# Editing a nanobody against caspase-10

The target is caspase-10 isoform X2 from Amniota, possibly a single domain of it: MSSRNQSWIFGPEDNGREKLRRRLLSIDSNLGDLEVQKLKFLCRDFVPHKKLEKASSALDIFDHLINEELLSEEDTFLLAELLYIMKQNSLLRHLGYTKEQVKGLLPTRKQVSPFRL

The starting nanobody, numbered sequentially rather than by an antibody scheme: EVQLVESGGGLVQAGGSLGLSCSASGLTVSKIAMGWYRQAPGKQREFVARIYSRGLTFYADTVKGRFTISRDNAKNTVYLQMNSLKPEDTAVYYCSSIQSGSGNYWGQGTLVTVSS

Co-folded model of the target and the binder:
């Protein structure tokens, strides 16, 4: 049996996806059941209800965001917003953001957030 | 090395329309979140609209239904179509790229004046 597809595994695109997945695993390890419930609530406008019902971890939710192209190596801002809203400021640095960066890009108290709290 | 250049600002009567453009270089607008912000004299800069890499959009309530953010990936340009303009929309409008790490990039701004 010829093994014709092994050489494609190692490319810049694969390296970027692997880096994202490692960051997401690290973030997930710091999120418990309560935080997963908060993620489900916040993501109800982005992820189909049936998929959210079946999610049992933050990784399940992150995987749905990746599949919907709402989360990628180059665009992690939606996840940063979710973490900020959940008061998980220490986890923002896993994505390369500071609390001040995210706060400065969100609506003020006079504006409605995309996430209803 | 990243540059964002806004254009399209000007004077317009209330009820009128105006389209803003943000030409980007040094980044690819389709791969990151991009946003429009505005700052009126003596006020803090405020959020107007955002477009995520997949095309999901979000608007401040004060502009929802009147403004539309969009992009042309071939031209690497982000747009803000502003309809039903009001005097309170008068501000300098800024385009911003939303990236992790070294912080976000901002354009120089383009002035929009809405006369009553």

Nothing here is measured in the laboratory; all structures and binding effects are computational predictions.

## CDR2, CDR3 and their neighbours

Problem: The reference, meaning the best design so far, is initially the starting nanobody. Its Arg50 forms a salt bridge with target Glu81, lies against Phe77 and hydrogen-bonds to the Leu105 backbone. Its Phe58 rests on target Pro107 and Pro114, and its Ile32 grazes Glu74 and Asp75. Does I32N+R50F+F58K cost any predicted binding?

Solution: Yes, predicted binding falls, so the reference stands. The mutant cannot be placed reliably on the target, leaving its contacts unknown.

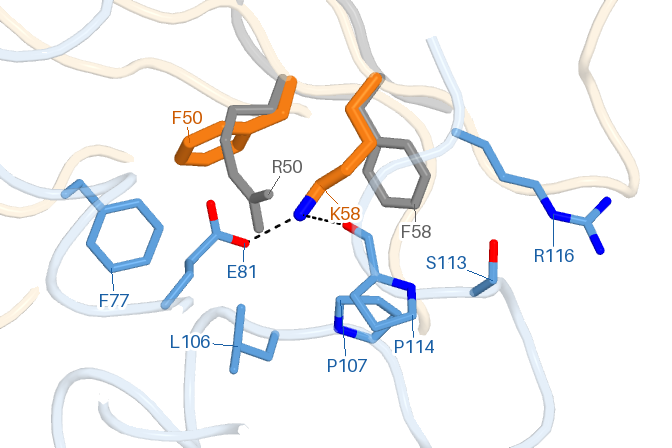
F58K and R50F near target Phe77, Glu81 and Pro107, with old side chains gray, new ones orange and target residues blue. Here and below, any dashes link polar atoms that lie close in one sampled model; the text follows the consensus of the predictions, so the two can differ.

Problem: Binder Ser100 hydrogen-bonds to the target's Leu95 backbone and touches Gly96 and Tyr97, while binder Ser102 has no lasting partner. Say whether R50Q+S100F+S102Y, which also removes the bridging arginine, raises predicted binding.

Solution: It doesn't; it lowers it sharply. No dependable pose emerges. Lost charge at position 50 or added bulk in CDR3 could be responsible.

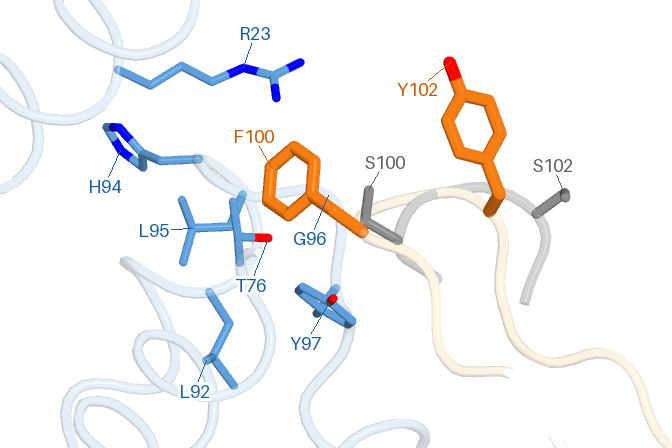
S100F and S102Y, overlaid on the reference pose, near target Leu95, Gly96 and Tyr97.

Problem: S53W+S100V+N104W replaces binder Ser100 again, along with Ser53, which hydrogen-bonds to target Asp75, and Asn104, which touches target Leu105. Would this mutant be expected to bind better or worse than the reference?

Solution: Far worse, by prediction. Its placement is uncertain, but losing two serine hydroxyls may cost hydrogen bonds, and the tryptophans may not fit.

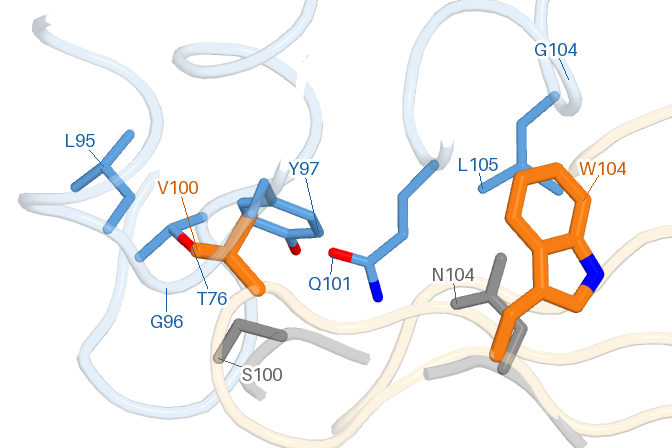
S100V and N104W, overlaid on the reference pose, near target Gly96, Gln101 and Leu105.

Problem: Binder Tyr52 lies against target Phe77 and Leu78 and hydrogen-bonds to Glu81. Binder Ile98 touches target Phe77 and Leu105, while binder Ile32 and Ser96 make only glancing contact. Is I32L+Y52V+S96G+I98L predicted to strengthen or weaken binding?

Solution: It is predicted to weaken it greatly. With no reliable pose, the lost tyrosine is a plausible cause but cannot be singled out.

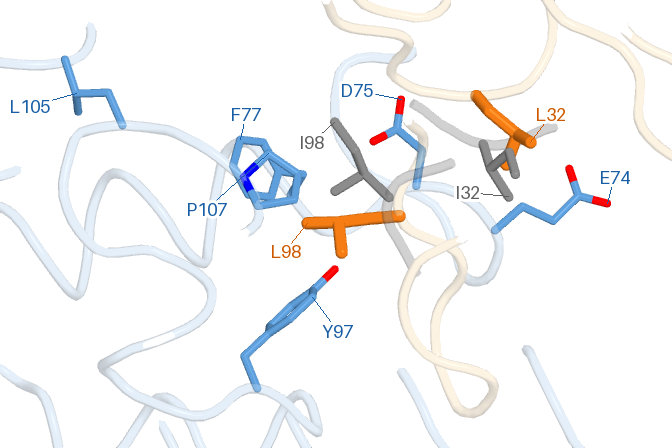
I98L and I32L near target Glu74, Asp75, Phe77 and Leu105.

## Around target Phe77 and Glu81

Problem: Binder Arg50 reaches target Phe77, Glu81 and Leu105. State whether R50L alone is favourable or unfavourable for predicted binding.

Solution: Unfavourable. The new contacts are unresolved, but leucine can supply neither the salt bridge nor the side-chain hydrogen bond, suggesting that these polar contacts matter.

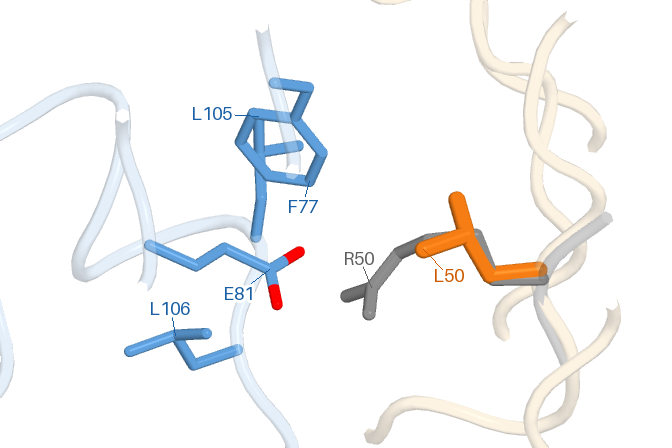
R50L near target Phe77, Glu81 and Leu105.

Problem: Binder Tyr52 offers its ring to target Phe77 and Leu78 and a hydrogen bond to Glu81. Does Y52E cost anything in predicted binding?

Solution: Yes, a great deal. Although the pose is unsettled, the likely reason is that glutamate removes aromatic packing and brings negative charge close to the acidic Glu81.

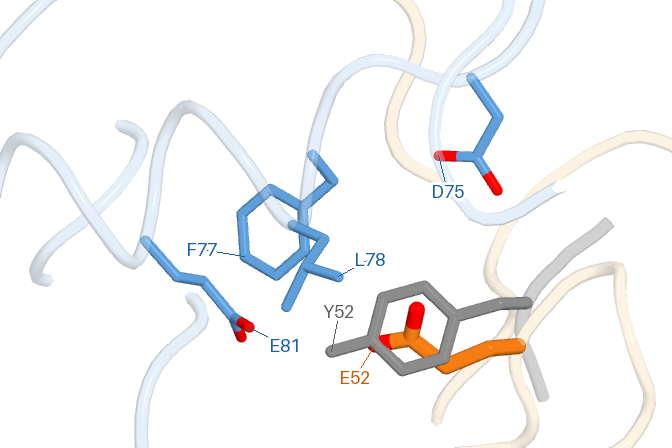
Y52E near target Phe77, Leu78 and Glu81.

Problem: R50K+F58P+S102F changes the binder's arginine at target Glu81, its phenylalanine at Pro107 and Pro114, and an unengaged serine. Say whether this raises predicted binding.

Solution: It doesn't; predicted binding drops steeply, and no pose is convincing. Keeping a positive charge at position 50 is not enough in this combination. Lysine has less reach, and proline may distort the strand at 58.

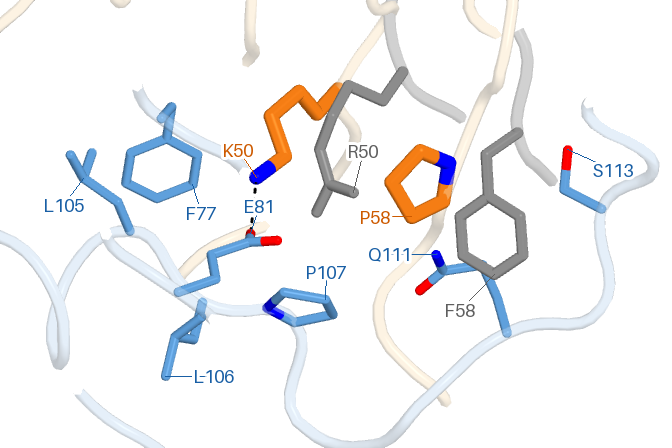
R50K and F58P near target Phe77, Glu81 and Pro107.

Problem: Binder Arg50 and Ile98 both contact target Phe77 and Leu105, and binder Ser96 brushes the latter. Would the R50V+S96H+I98V mutant be expected to bind better or worse than the reference?

Solution: It is expected to bind worse. Its position is unclear, but the smaller valines may leave gaps, and nothing obvious replaces the bridge to target Glu81.

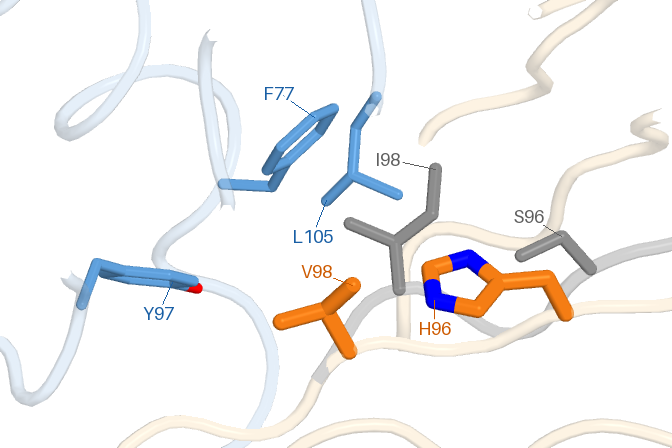
I98V and S96H near target Phe77, Tyr97 and Leu105.

Problem: Binder Arg54 touches target Glu69, while the binder's Tyr52 and Phe58 rings cover the Phe77 and Pro107 patches. Is Y52K+R54K+F58N predicted to strengthen or weaken binding?

Solution: It is predicted to weaken it severely. Contacts cannot be assigned, though exchanging two rings for polar side chains probably sacrifices hydrophobic packing.

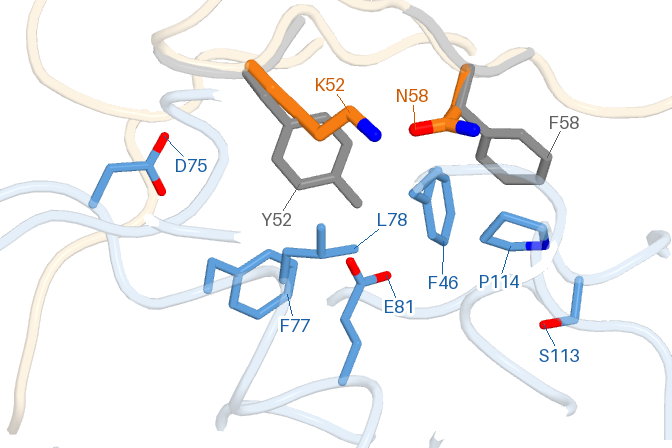
Y52K and F58N, overlaid on the reference pose, near target Phe77, Glu81 and Pro114.

Problem: Binder Tyr52, Ser53 and Arg54 meet target Glu81, Asp75 and Glu69, respectively. State whether Y52D+S53L+R54K is favourable or unfavourable for predicted binding.

Solution: Strongly unfavourable. There is no trustworthy pose, but this acidic surface may repel aspartate, and leucine lacks serine's hydrogen-bonding hydroxyl. The starting nanobody remains the reference.

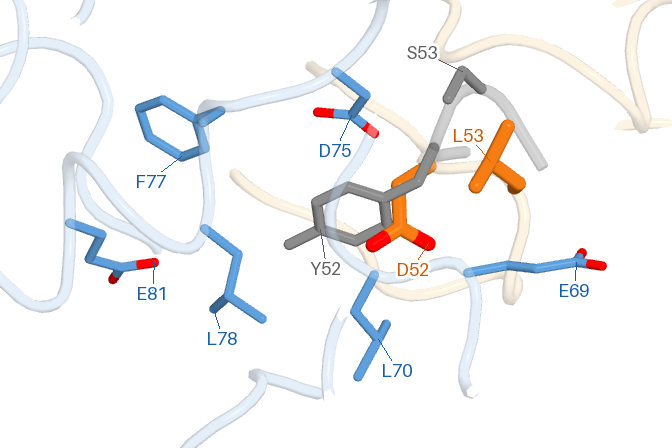
Y52D and S53L near target Asp75, Phe77 and Glu81.

## CDR3 along target Gly96 and Tyr97

Problem: Binder Ile98 sits against target Phe77 and Leu105. Binder Ser100 and Gly101 hydrogen-bond to the target backbone at Leu95 and Gly96, respectively. Does I98P+S100P+G101N cost any predicted binding?

Solution: No, it gains predicted binding and becomes the reference. Pro98 keeps the packing, Pro100 touches target Gly96 and Tyr97 but gives up the Leu95 bond, and Asn101 retains the backbone bond. Binder Asn104 now touches target Gln101 and hydrogen-bonds to its backbone. The prolines may stiffen CDR3 in a suitable shape, although no edit is isolated.

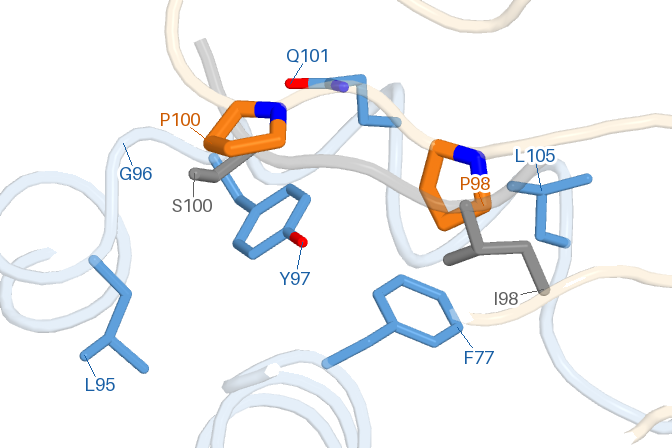
I98P and S100P near target Phe77, Gly96, Tyr97 and Leu105.

## CDR2 and its flanks

Problem: In the new reference, binder Arg50 still engages target Phe77, Glu81 and Leu105. Say whether R50F alone raises predicted binding.

Solution: It doesn't; it lowers it. Phe50 keeps contact with Phe77 but loses the salt bridge and the hydrogen bond. The ring's packing apparently cannot make up for them.

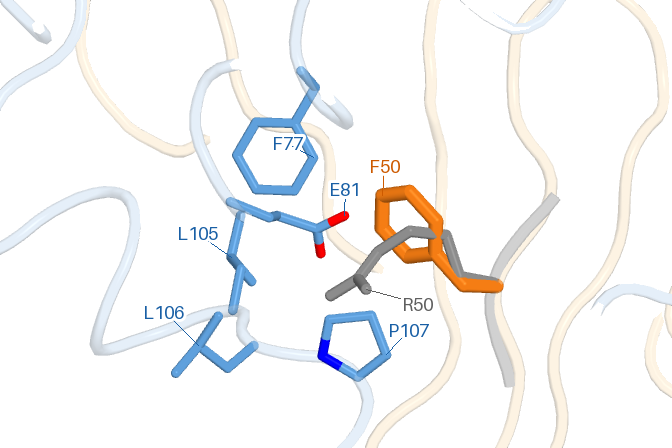
R50F near target Phe77, Glu81 and Leu105.

Problem: Binder Tyr59 only skims target Gln111. Would the Y59F mutant be expected to bind better or worse than the reference?

Solution: Neither; predicted binding is about the same, and the edit is not kept. Phe59 has no persistent partner, suggesting that the hydroxyl contributes little. New contacts from binder Phe58 to target Pro114 and binder Asp61 to target Val112 bring no evident benefit.

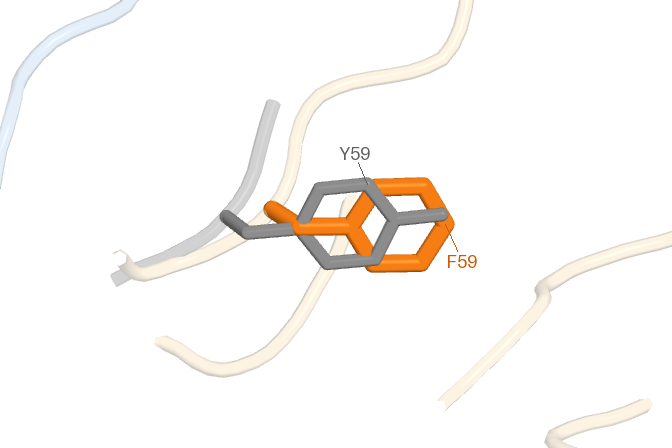
Y59F, with no target residue close enough to be drawn.

Problem: Binder Ser53 hydrogen-bonds to target Asp75, binder Phe58 now leans on target Phe46, and binder Asn101 shares a backbone bond with target Gly96. Is S53V+F58L+N101Y predicted to strengthen or weaken binding?

Solution: It is predicted to weaken it. Val53 touches Asp75 without hydrogen bonds, and Leu58 shifts to target Val112 and Phe115. Tyr101 keeps the backbone bond and adds a hydrogen bond to target Arg23, while binder Asp61 meets target Gln111. The losses at Asp75 may outweigh these additions.

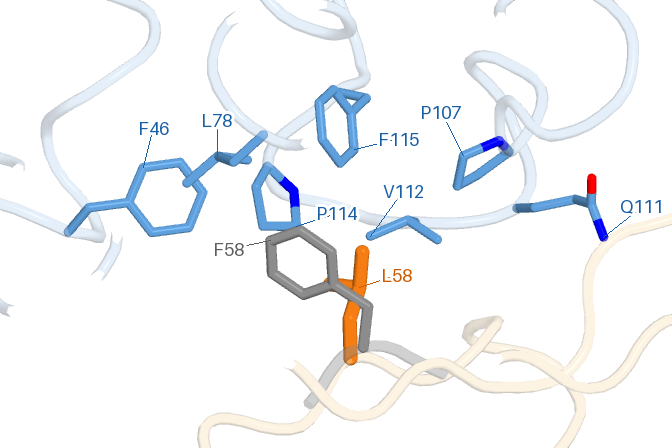
F58L near target Phe46, Val112 and Phe115.

## CDR1 beside target Glu74 and Asp75

Problem: Binder Ile32 lightly brushes target Glu74, Asp75 and Tyr97. State whether I32N is favourable or unfavourable for predicted binding.

Solution: Favourable, and the edit joins the reference. Asn32 merely grazes Asp75, so the contacts do not explain the gain. A polar side chain may simply suit this acidic rim better.

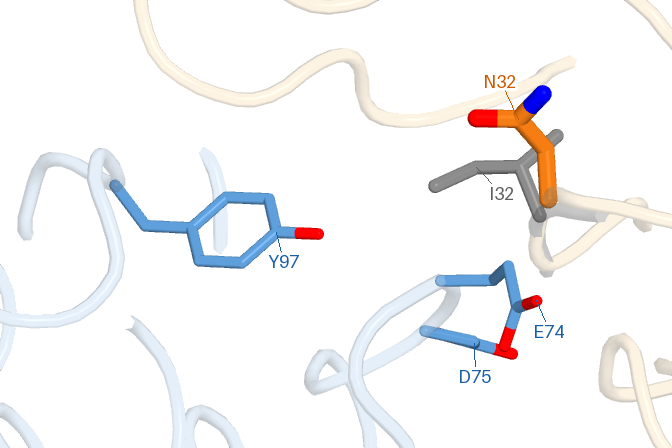
I32N near target Glu74, Asp75 and Tyr97.

## From target Glu81 to Gln101

Problem: Binder Arg50 bridges to target Glu81, and binder Phe58 touches Phe46 and Pro114. The binder's Pro98 covers target Phe77 and Leu105, and its Pro100 covers Gly96 and Tyr97. Does R50N+F58I+P98N+P100F cost any predicted binding?

Solution: Yes, the predicted loss is large, and the reference stands. No clear pose results. Removing the charge and both prolines may undo the salt bridge while loosening CDR3.

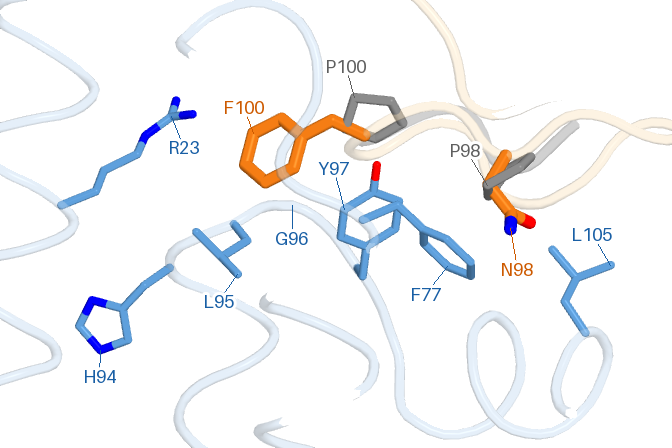
P100F and P98N, overlaid on the reference pose, near target Phe77, Gly96 and Tyr97.

Problem: Binder Gln99 and Gly103 hydrogen-bond through their backbones to target Gln101. Binder Arg50 still holds Glu81, and binder Phe58 touches Phe46 and Pro114. Say whether R50F+F58K+Q99V+G103S raises predicted binding.

Solution: It does, and all four edits enter the reference. Phe50 lies against target Phe77, while Lys58 takes over the Glu81 salt bridge. Val99 keeps its backbone bond, and Ser103 only brushes Gln101.

Two residues seem to share arginine's former work, which would explain why R50F alone fares worse. Yet I32N+R50F+F58K lowers predicted binding in the starting nanobody. That mutant differs from this one only in CDR3, so the exchange probably depends on that loop.

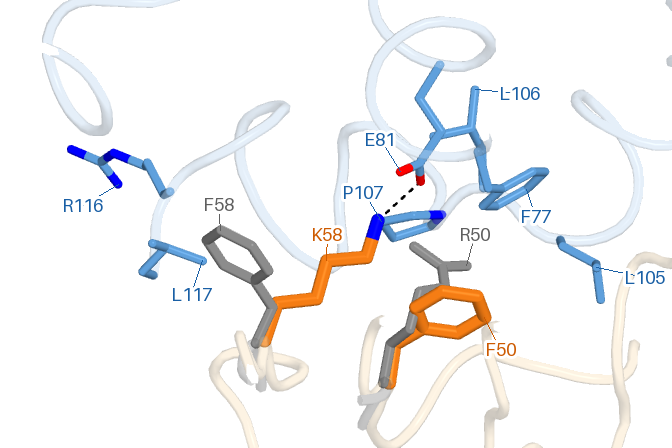
F58K and R50F near target Phe77, Glu81 and Leu105.

Problem: Binder Lys58 pairs with target Glu81, binder Asn101 bonds to the Gly96 backbone, and binder Ser103 grazes target Gln101. Would K58I+N101T+S103T be expected to bind better or worse than the reference?

Solution: Far worse, by prediction. Both threonines preserve the earlier contacts, but Ile58 loses the salt bridge and scarcely reaches target Pro107. Binder Tyr52 stops packing against Phe77 and Glu81, and binder Phe47 loses its bond to target Gln111, although binder Arg54 gains contact with target Ser72. The missing charge is the likeliest cause, though it is not tested alone.

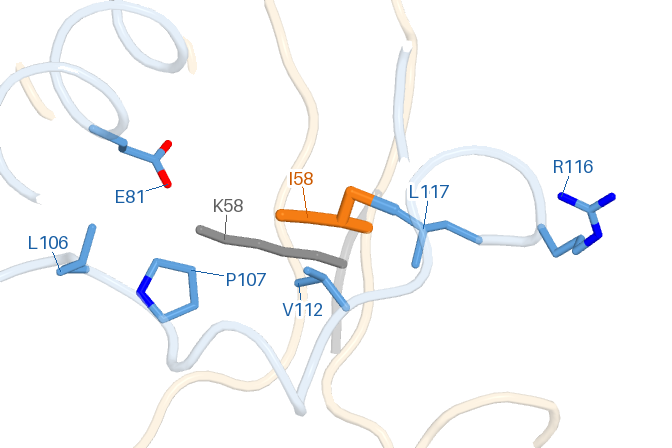
K58I near target Glu81, Pro107 and Val112.

Problem: Binder Asn104 hydrogen-bonds to both the backbone and side chain of target Gln101, and nestles against that residue and Leu105. Is N104Q predicted to strengthen or weaken binding?

Solution: It is predicted to weaken it greatly, and is not kept. Gln104 retains only the Leu105 contact, and a new backbone bond from binder Pro98 to target Tyr97 does not compensate. One extra methylene probably carries the amide out of alignment with Gln101.

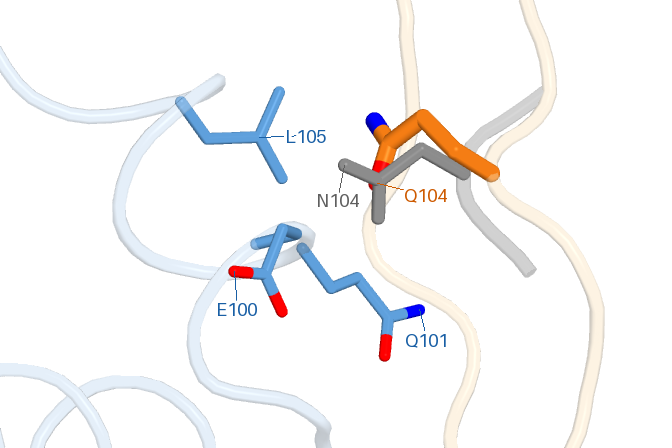
N104Q near target Glu100, Gln101 and Leu105.

## The whole interface

The best design carries I32N+R50F+F58K+I98P+Q99V+S100P+G101N+G103S. Its interface is modelled with confidence, and it is predicted to bind far better than the starting nanobody.

Its sequence is: EVQLVESGGGLVQAGGSLGLSCSASGLTVSKNAMGWYRQAPGKQREFVAFIYSRGLTKYADTVKGRFTISRDNAKNTVYLQMNSLKPEDTAVYYCSSPVPNSSNYWGQGTLVTVSS

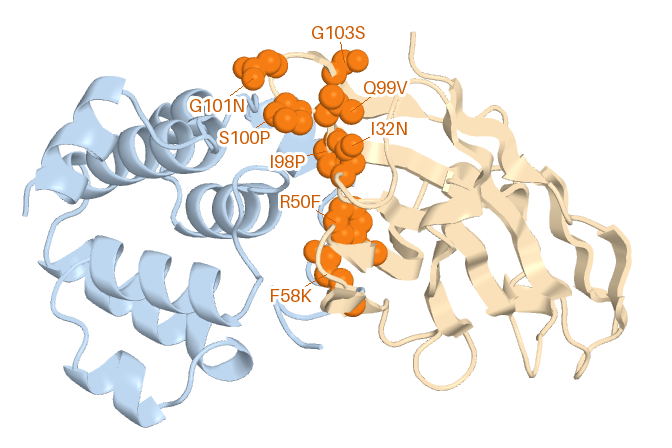
The final complex, with the target pale blue, the binder pale orange and side chains that differ from the start as orange spheres.

The predictions favour a binder that covers target Phe77 and Leu105 with hydrophobic groups and gives Glu81 a positive partner. Binder Arg50 can supply that charge, as can Lys58 alongside Phe50 and the edited CDR3. They also favour Tyr52, which combines a ring with a hydrogen-bond donor, and probably a small hydroxyl side chain at position 53 facing target Asp75, though that position is only edited in combinations.

In CDR3, the predictions favour asparagine at 104 for its fit to target Gln101, and the group of edits that includes Pro98 and Pro100. With that loop, polar Asn32 is preferred to isoleucine at the acidic rim. Binder Tyr37, Phe47, Leu56 and Trp106 add modelled packing, but their importance is untested.

The predictions argue against an acidic residue at binder position 52, against leaving target Glu81 without a positive partner, and against lengthening binder Asn104, even to the closely related glutamine.